Acyl carrier proteins are small and acidic, and the site on this one from Streptomyces set a chemical problem: a mostly nonpolar helical surface lay among aspartates and glutamates. A binder had to cover the greasy part while coping with nearby carboxylates, which are costly to take out of water without a partner. The structures and every effect on binding described here were computed, not measured.

Target sequence: MLPTEQALEPDDSLPRLGLDSMGTVGLLVELEETFAVTIPDEDLTAATFATPATLWTTLSGLVQAASN

Starting design, a 93-residue minibinder: SKEFKKFIINKIEKLIEKKFKDFEGDDEESIVEQMNKVVDELTKENFSEEEKEFFKSEVKKFVKFFLKTFGFDKKLLLRYFKKFLILLTIFLN

This is the structural model for those sequences.
């Protein structure tokens, strides 16, 4: 699954909604460009990409670190 | 499992460096062929033939996506290829 106009809830399971490895790398590209961050290899985990909420937790931490 | 993930990440990094050190191709077919050599080494011990073929199919999709999105940029290609292989191991296991 790639990002779409579907309404997402914070606790929706992204894999259950169809997110696979190819969709995830596409999403990664969009997020890294949009937020001007680099997601570390160690954060590429099932937990990070489990839901929009867990993904945002990782992203927000990176965005805050980059803005200092 | 944390030790296994760290091992896999390091192995992926080393394999990519080794196989692409002297690589000069810039077209989809030559890139896929070289990436399949990385997949072959990565999957030779603990993966089924079905899993190996899945990885190769996904590599072809990734290369097509990357070249359409960014054109050819070897440094950027290999950075995202590494991340893609890490993600493949997550979704397979």
């Amino acid at each position: 699954m790639l990002p779409t106009e579907q309404a997402l809830e914070p606790d929706d399971s992204l894999p259950r909604l169809g997110l696979d490895s190819m969709g995830t790398v596409g999403l990664l590209v969009e997020l890294e460009e949009t937020f001007a961050v680099t997601i570390p290899d160690e954060d590429l985990t099932a937990a990070t990409f489990a839901t929009p909420a867990t993904l945002w937790t990782t992203l927000s931490g990176l965005v805050q670190a980059a803005s200092n | 499992s944390k030790e296994f993930k760290k091992f896999i990440i390091n192995k992926i990094e080393k394999l990519i460096e080794k196989k692409f050190k002297d690589f000069e191709g810039d077209d989809e077919e030559s890139i896929v062929e070289q990436m399949n050599k990385v997949v072959d080494e990565l999957t030779k011990e603990n993966f089924s033939e079905e899993e190996k073929e899945f990885f190769k199919s996904e590599v072809k999709k990734f290369v097509k996506f990357f070249l359409k999105t960014f054109g050819f940029d070897k440094k950027l290609l290999l950075r995202y290829f590494k991340k893609f292989l890490i993600l493949l191991t997550i979704f397979l296991n």

The binder met the target mainly through helices 3 and 4, with helix 1 at the edge. Each candidate was made from, and compared with, the best design so far, called the parent. All substitutions were in the binder.

## Candidate 1: positions 83 and 84

K to N at position 83 and F to T at position 84 had a negative predicted effect. Binder K83 had touched target L28 and L44, hydrogen-bonded to the I39 backbone and formed a salt bridge with D41. Asparagine kept only the leucine contacts. Beside it on helix 4, F84 had covered target S21, M22 and V25, whereas threonine reached only V25. Either loss could have mattered.

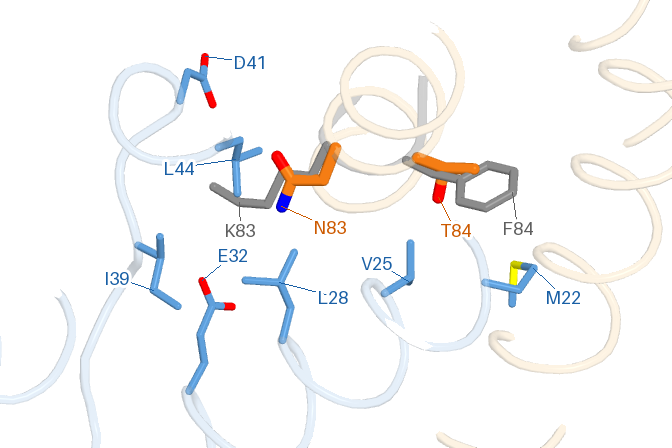
K to N at position 83 and F to T at position 84, with old side chains gray, new ones orange and target residues, including M22, V25 and D41, blue. These views use one predicted model apiece and draw its polar contacts as dashes; some don't hold up in repeat predictions, and the text doesn't count them.

## Candidate 2: positions 30, 58 and 69

With S to A at position 30, E to Q at position 58 and T to R at position 69, the candidate scored above the parent and replaced it. Binder position 30 stayed off the interface, and 58 only grazed it. On helix 3, however, T69 had held no lasting contact, while the long, positive arginine formed salt bridges with target E30 and E33. This was the likeliest source of the gain.

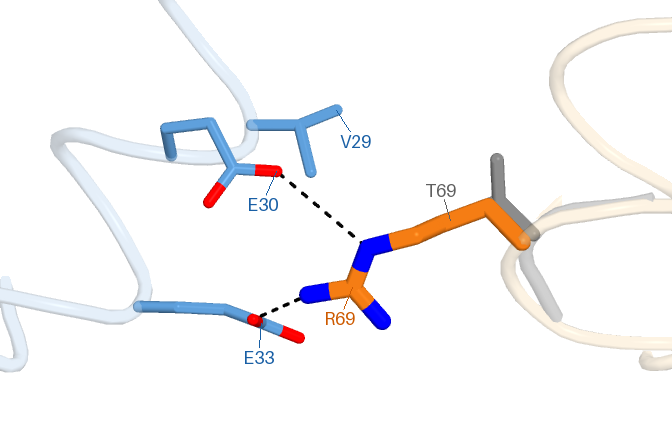
T to R at position 69, with target V29, E30 and E33.

## Candidate 3: positions 84 and 91

The predicted effect of F to Q at position 84 and F to Y at position 91 was strongly negative. Glutamine retained target V25 but lost S21 and M22. The ring at 91 exchanged target A46 for D20, S21 and T24, hydrogen-bonding to the last. These additions apparently could not offset losses that included binder L87's contact with target V25 and R79's salt bridge with target E32.

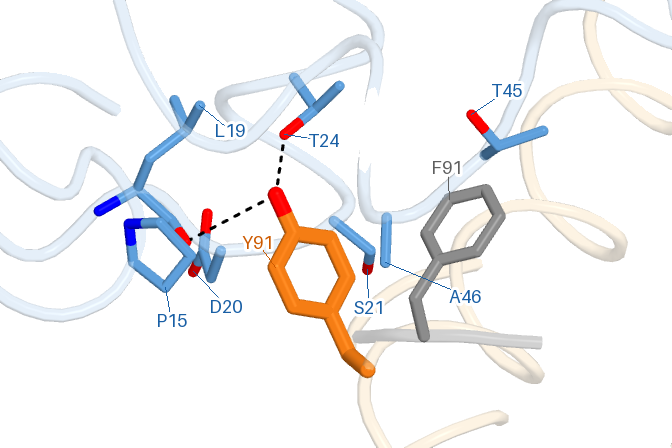
F to Y at position 91, with target D20, S21, T24 and A46.

## Candidate 4: positions 5, 21 and 79

K to L at position 5, K to G at position 21 and R to K at position 79 had a positive predicted effect, and all were carried forward. On helix 1, a hydrogen bond to the target E42 backbone gave way to leucine resting against that residue. Binder K79 kept the salt bridge with target E32 but lost arginine's bond to T38, and loop position 21 remained uninvolved. The binder's L87 backbone also gained a hydrogen bond to target S21. No single cause stood out.

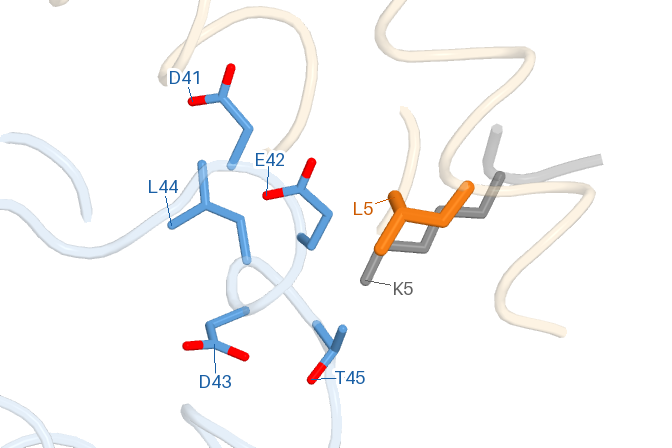
K to L at position 5, with target D41, E42 and T45.

## Candidate 5: positions 5 and 91

Combining L to F at position 5 with F to I at position 91 gave a candidate that scored far below the parent. The new ring at 5 touched target T45 as well as E42, though binder I9 lost E42. Isoleucine at 91 lost the old contacts with target D20 and S21 and found no others, which may have loosened the end of helix 4.

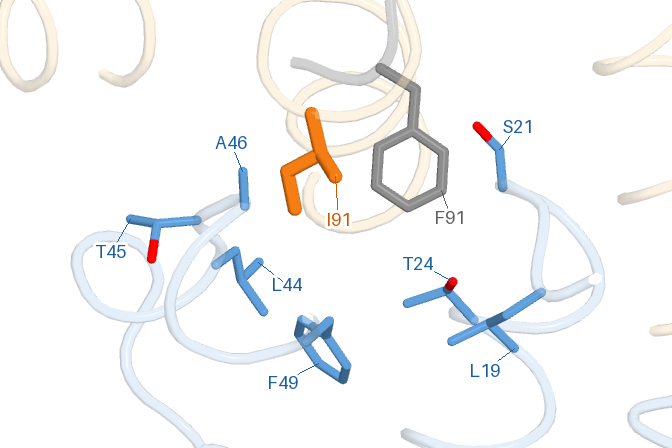
F to I at position 91, with target S21, T24 and A46.

## Candidate 6: positions 80 and 87

For Y to W at position 80 and L to M at position 87, the predicted effect was negative. Tryptophan added target L28 to V29 and E32, but lost tyrosine's hydrogen bond to E32. Methionine kept target T24 and V25 and reached L28 and L44, giving up F49 and the backbone bond to S21. Extra nonpolar contact seemed a poor trade for the original fit.

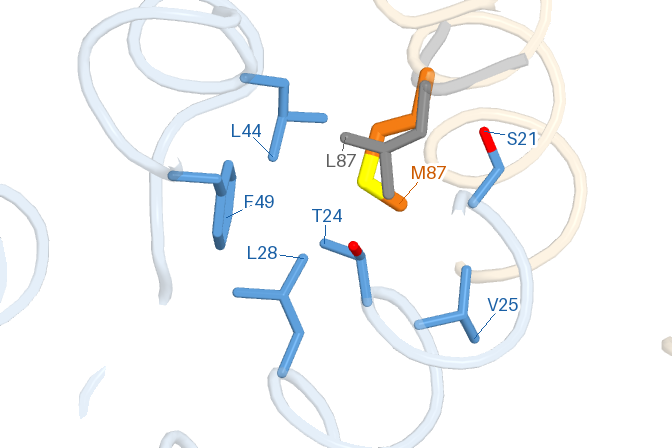
L to M at position 87, with target T24, V25, L28, L44 and F49.

## Candidate 7: positions 82 and 84

This candidate, carrying K to E at position 82 and F to L at position 84, scored below the parent. Binder K82 had formed a salt bridge with target D41, so glutamate turned an attraction into a probable repulsion. Leucine at 84 still met target S21 and V25, but no longer M22.

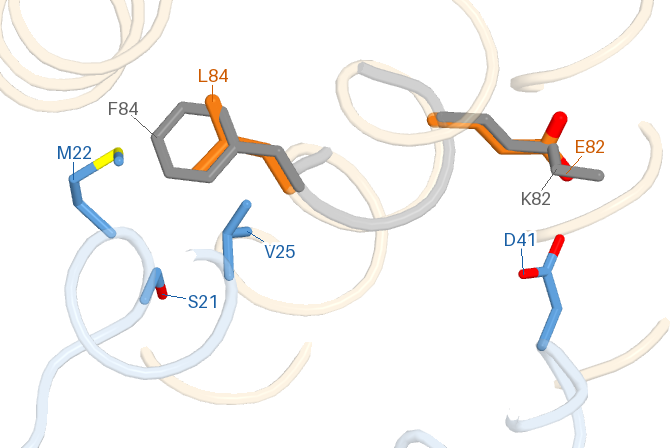
F to L at position 84 and K to E at position 82, with target S21, M22, V25 and D41.

## Candidate 8: positions 69, 83 and 91

R to H at position 69, K to Y at position 83 and F to Q at position 91 had a large negative predicted effect. Histidine touched target V29 and hydrogen-bonded to E33, but both salt bridges disappeared. Tyrosine kept the target I39 backbone bond and added one to E32, while losing L28 and the D41 bridge. Glutamine swapped ring contacts for hydrogen bonds to target S21. Neutral hydrogen bonds apparently did not repay the lost charge pairs.

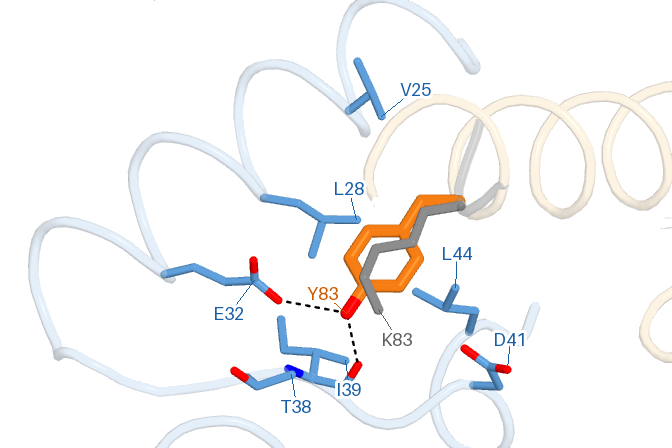
K to Y at position 83, with target L28, E32, I39 and D41.

## Candidate 9: positions 69, 84 and 88

R to T at position 69, F to L at position 84 and L to I at position 88 scored far below the parent. Threonine abandoned target E30 and E33, and leucine again missed M22. Isoleucine stayed against target S21, adding a backbone hydrogen bond. Lost salt bridges and thinner nonpolar cover plausibly combined.

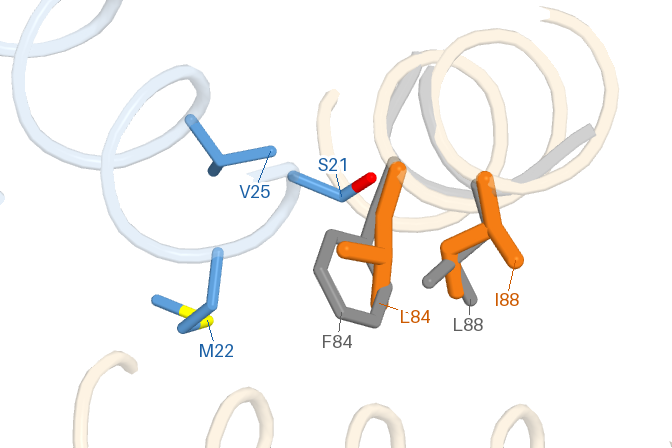
F to L at position 84 and L to I at position 88, with target S21, M22 and V25.

## Candidate 10: positions 33, 69 and 84

The predicted effect was sharply negative for E to K at position 33, R to T at position 69 and F to L at position 84. The binder could not be placed reliably, so no new contacts could be read. Its own E33, on helix 2, had been off the interface. The other substitutions, shared with candidate 9, removed the arginine serving target E30 and E33 and the ring covering target M22.

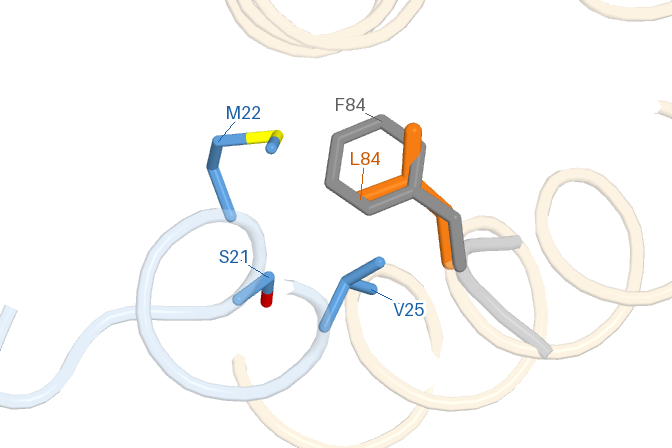
F to L at position 84, with target S21, M22 and V25.

## Candidate 11: positions 54 and 61

F to Y at position 54 and K to E at position 61, both on helix 3, had a positive predicted effect and entered the parent. Position 54 had no consistent contact before or after, and either residue at 61 merely brushed target M22. Binder I9 lost target E42. The contacts did not explain the gain.

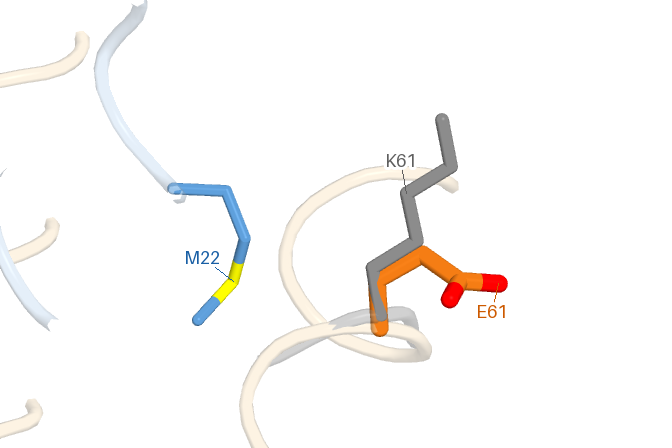
K to E at position 61, with target M22.

## Candidate 12: positions 69, 82 and 83

With R to H at position 69, K to Y at position 82 and K to R at position 83, the design scored far below the parent. Histidine traded the salt bridge with target E33 for contact with V29. Tyrosine offered target D41 a hydrogen bond in place of a salt bridge. Arginine preserved the charge at 83 but paired with target E32 instead, and lost L28. Target D41 thus lost both positive partners, suggesting that where a charge landed mattered.

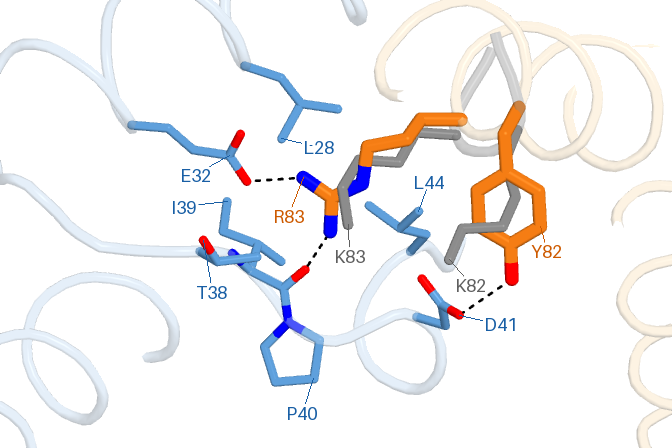
K to R at position 83 and K to Y at position 82, with target L28, E32 and D41.

## Candidate 13: positions 8, 31 and 91

I to V at position 8, I to L at position 31 and F to E at position 91 scored above the parent and were kept. The first two lay off the interface. At 91, a ring against target D20, S21 and T24 became a carboxylate hydrogen-bonded to the backbone and side chain of S21. Carboxylates often suit the exposed backbone NH groups at the start of a helix, where S21 sat. Glutamine had bonded similarly in candidate 8, but alongside other losses, so the benefit remained an inference.

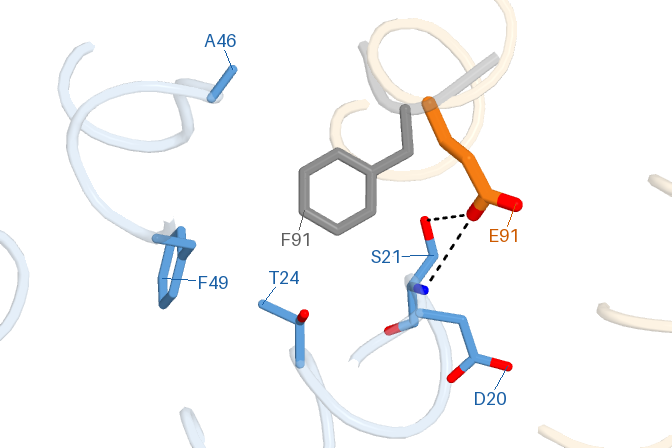
F to E at position 91, with target D20, S21 and T24.

## Candidate 14: positions 83, 84 and 91

A strongly negative predicted effect followed K to M at position 83, F to H at position 84 and E to K at position 91. Methionine, similar to lysine in length but uncharged, kept only target L44. Lysine at 91 lost the bonds to target S21. Histidine preserved phenylalanine's contacts, though with a more polar ring, while binder Y80 and L87 both lost target V25. Polar anchoring and packing seemed to suffer together.

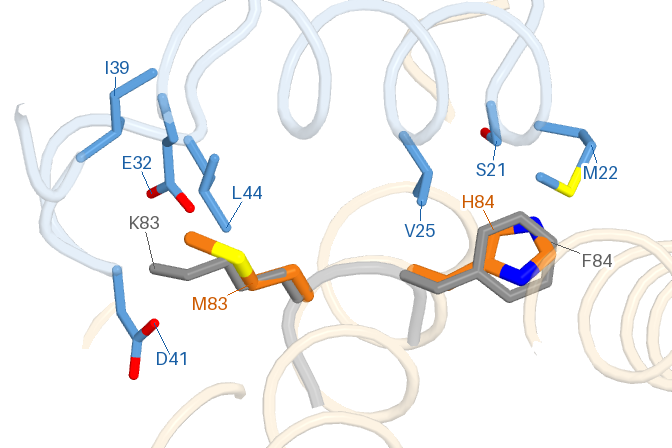
K to M at position 83 and F to H at position 84, with target M22, V25, D41 and L44.

## Candidate 15: positions 9, 13 and 90

The predicted effect of I to V at position 9, E to R at position 13 and I to V at position 90 was neutral, and the parent stayed. Valine at 9 still touched target D41. Arginine removed a negative charge near D41 but found no partner. At 90, glancing contacts with target L44, T45 and A46 became a firmer one with A46. These edge positions appeared tolerant.

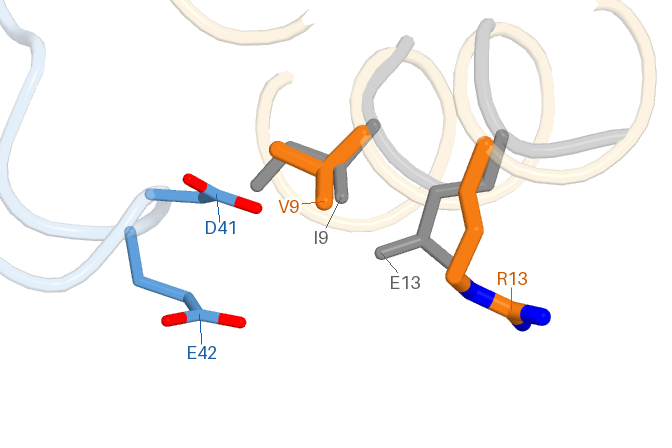
I to V at position 9 and E to R at position 13, with target D41 and E42.

## Candidate 16: positions 82, 83 and 88

K to Q at position 82, K to E at position 83 and L to M at position 88 left the candidate scoring far below the parent. Glutamine offered target D41 only a hydrogen bond. Glutamate lost the D41 bridge, the I39 bond and the L28 contact, and put negative charge near target E32 and D41. Methionine kept leucine's contacts with target S21, so the charge changes were the likelier cause.

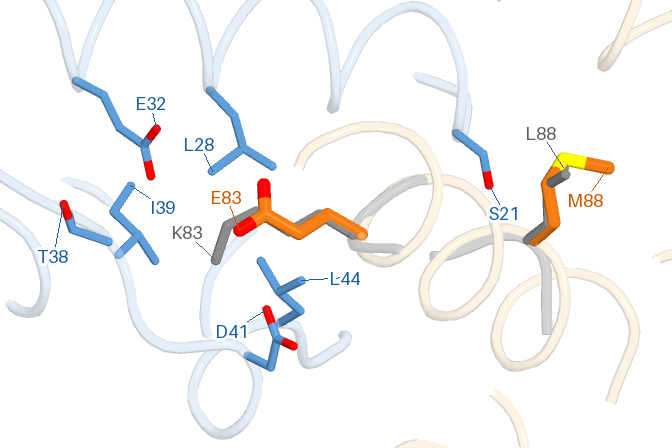
K to E at position 83 and L to M at position 88, with target S21, E32, I39 and D41.

## Candidate 17: positions 65, 80 and 88

For F to L at position 65, Y to G at position 80 and L to V at position 88, the predicted effect was heavily negative. No dependable binding arrangement emerged. Binder F65 had covered target M22, G26 and V29, Y80 had met target V25, V29 and E32, and L88 had rested on target S21. Removing two rings probably stripped much of that cover, and glycine may also have weakened helix 4.

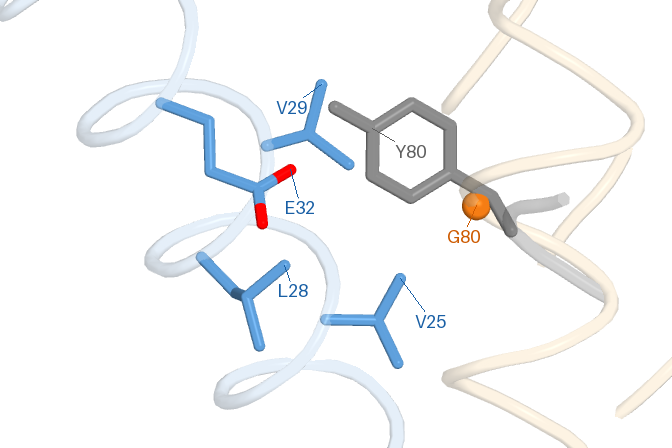
Y to G at position 80, with target V25, L28, V29 and E32.

## What the predictions favored

Candidate 13 was the best design overall, combining its substitutions with those of candidates 2, 4 and 11. It scored far above the start, with a confidently predicted interface.

Final sequence: SKEFLKFVINKIEKLIEKKFGDFEGDDEEALVEQMNKVVDELTKENFSEEEKEYFKSQVKEFVKFFLKRFGFDKKLLLKYFKKFLILLTIELN

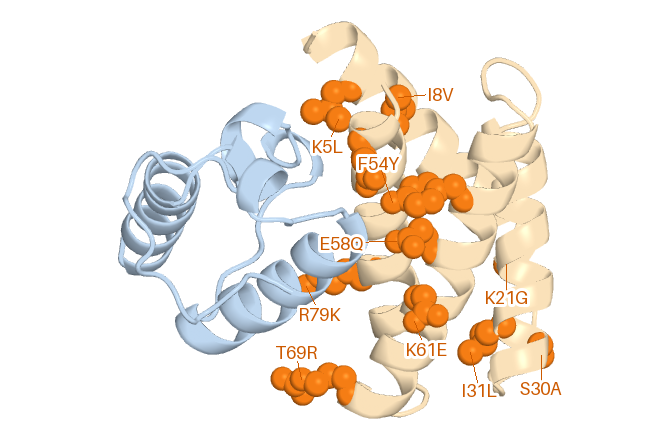
The final complex, with the target pale blue, the binder pale orange and side chains that differ from the start as orange spheres.

Because substitutions always came in groups, these preferences were inferred from patterns. The predictions favored an aromatic center, with binder F62, F65, F70, Y80 and F84 covering target M22, V25, G26 and V29, and L87 reaching target T24, V25 and F49. Around it they favored positive side chains matched to particular acids: binder R69 with target E30 and E33, K79 with target E32, and both K82 and K83 with target D41. Lysine especially suited 83, where it also touched target L28 and L44 and bonded to the I39 backbone. At target S21, the best design offered a hydrogen-bond acceptor, binder E91.

The predictions argued against a smaller or more polar residue at binder position 84, against stripping the rings from 65 and 80, and against giving up the salt bridges at 69, 82 and 83, particularly by putting an acid beside target D41.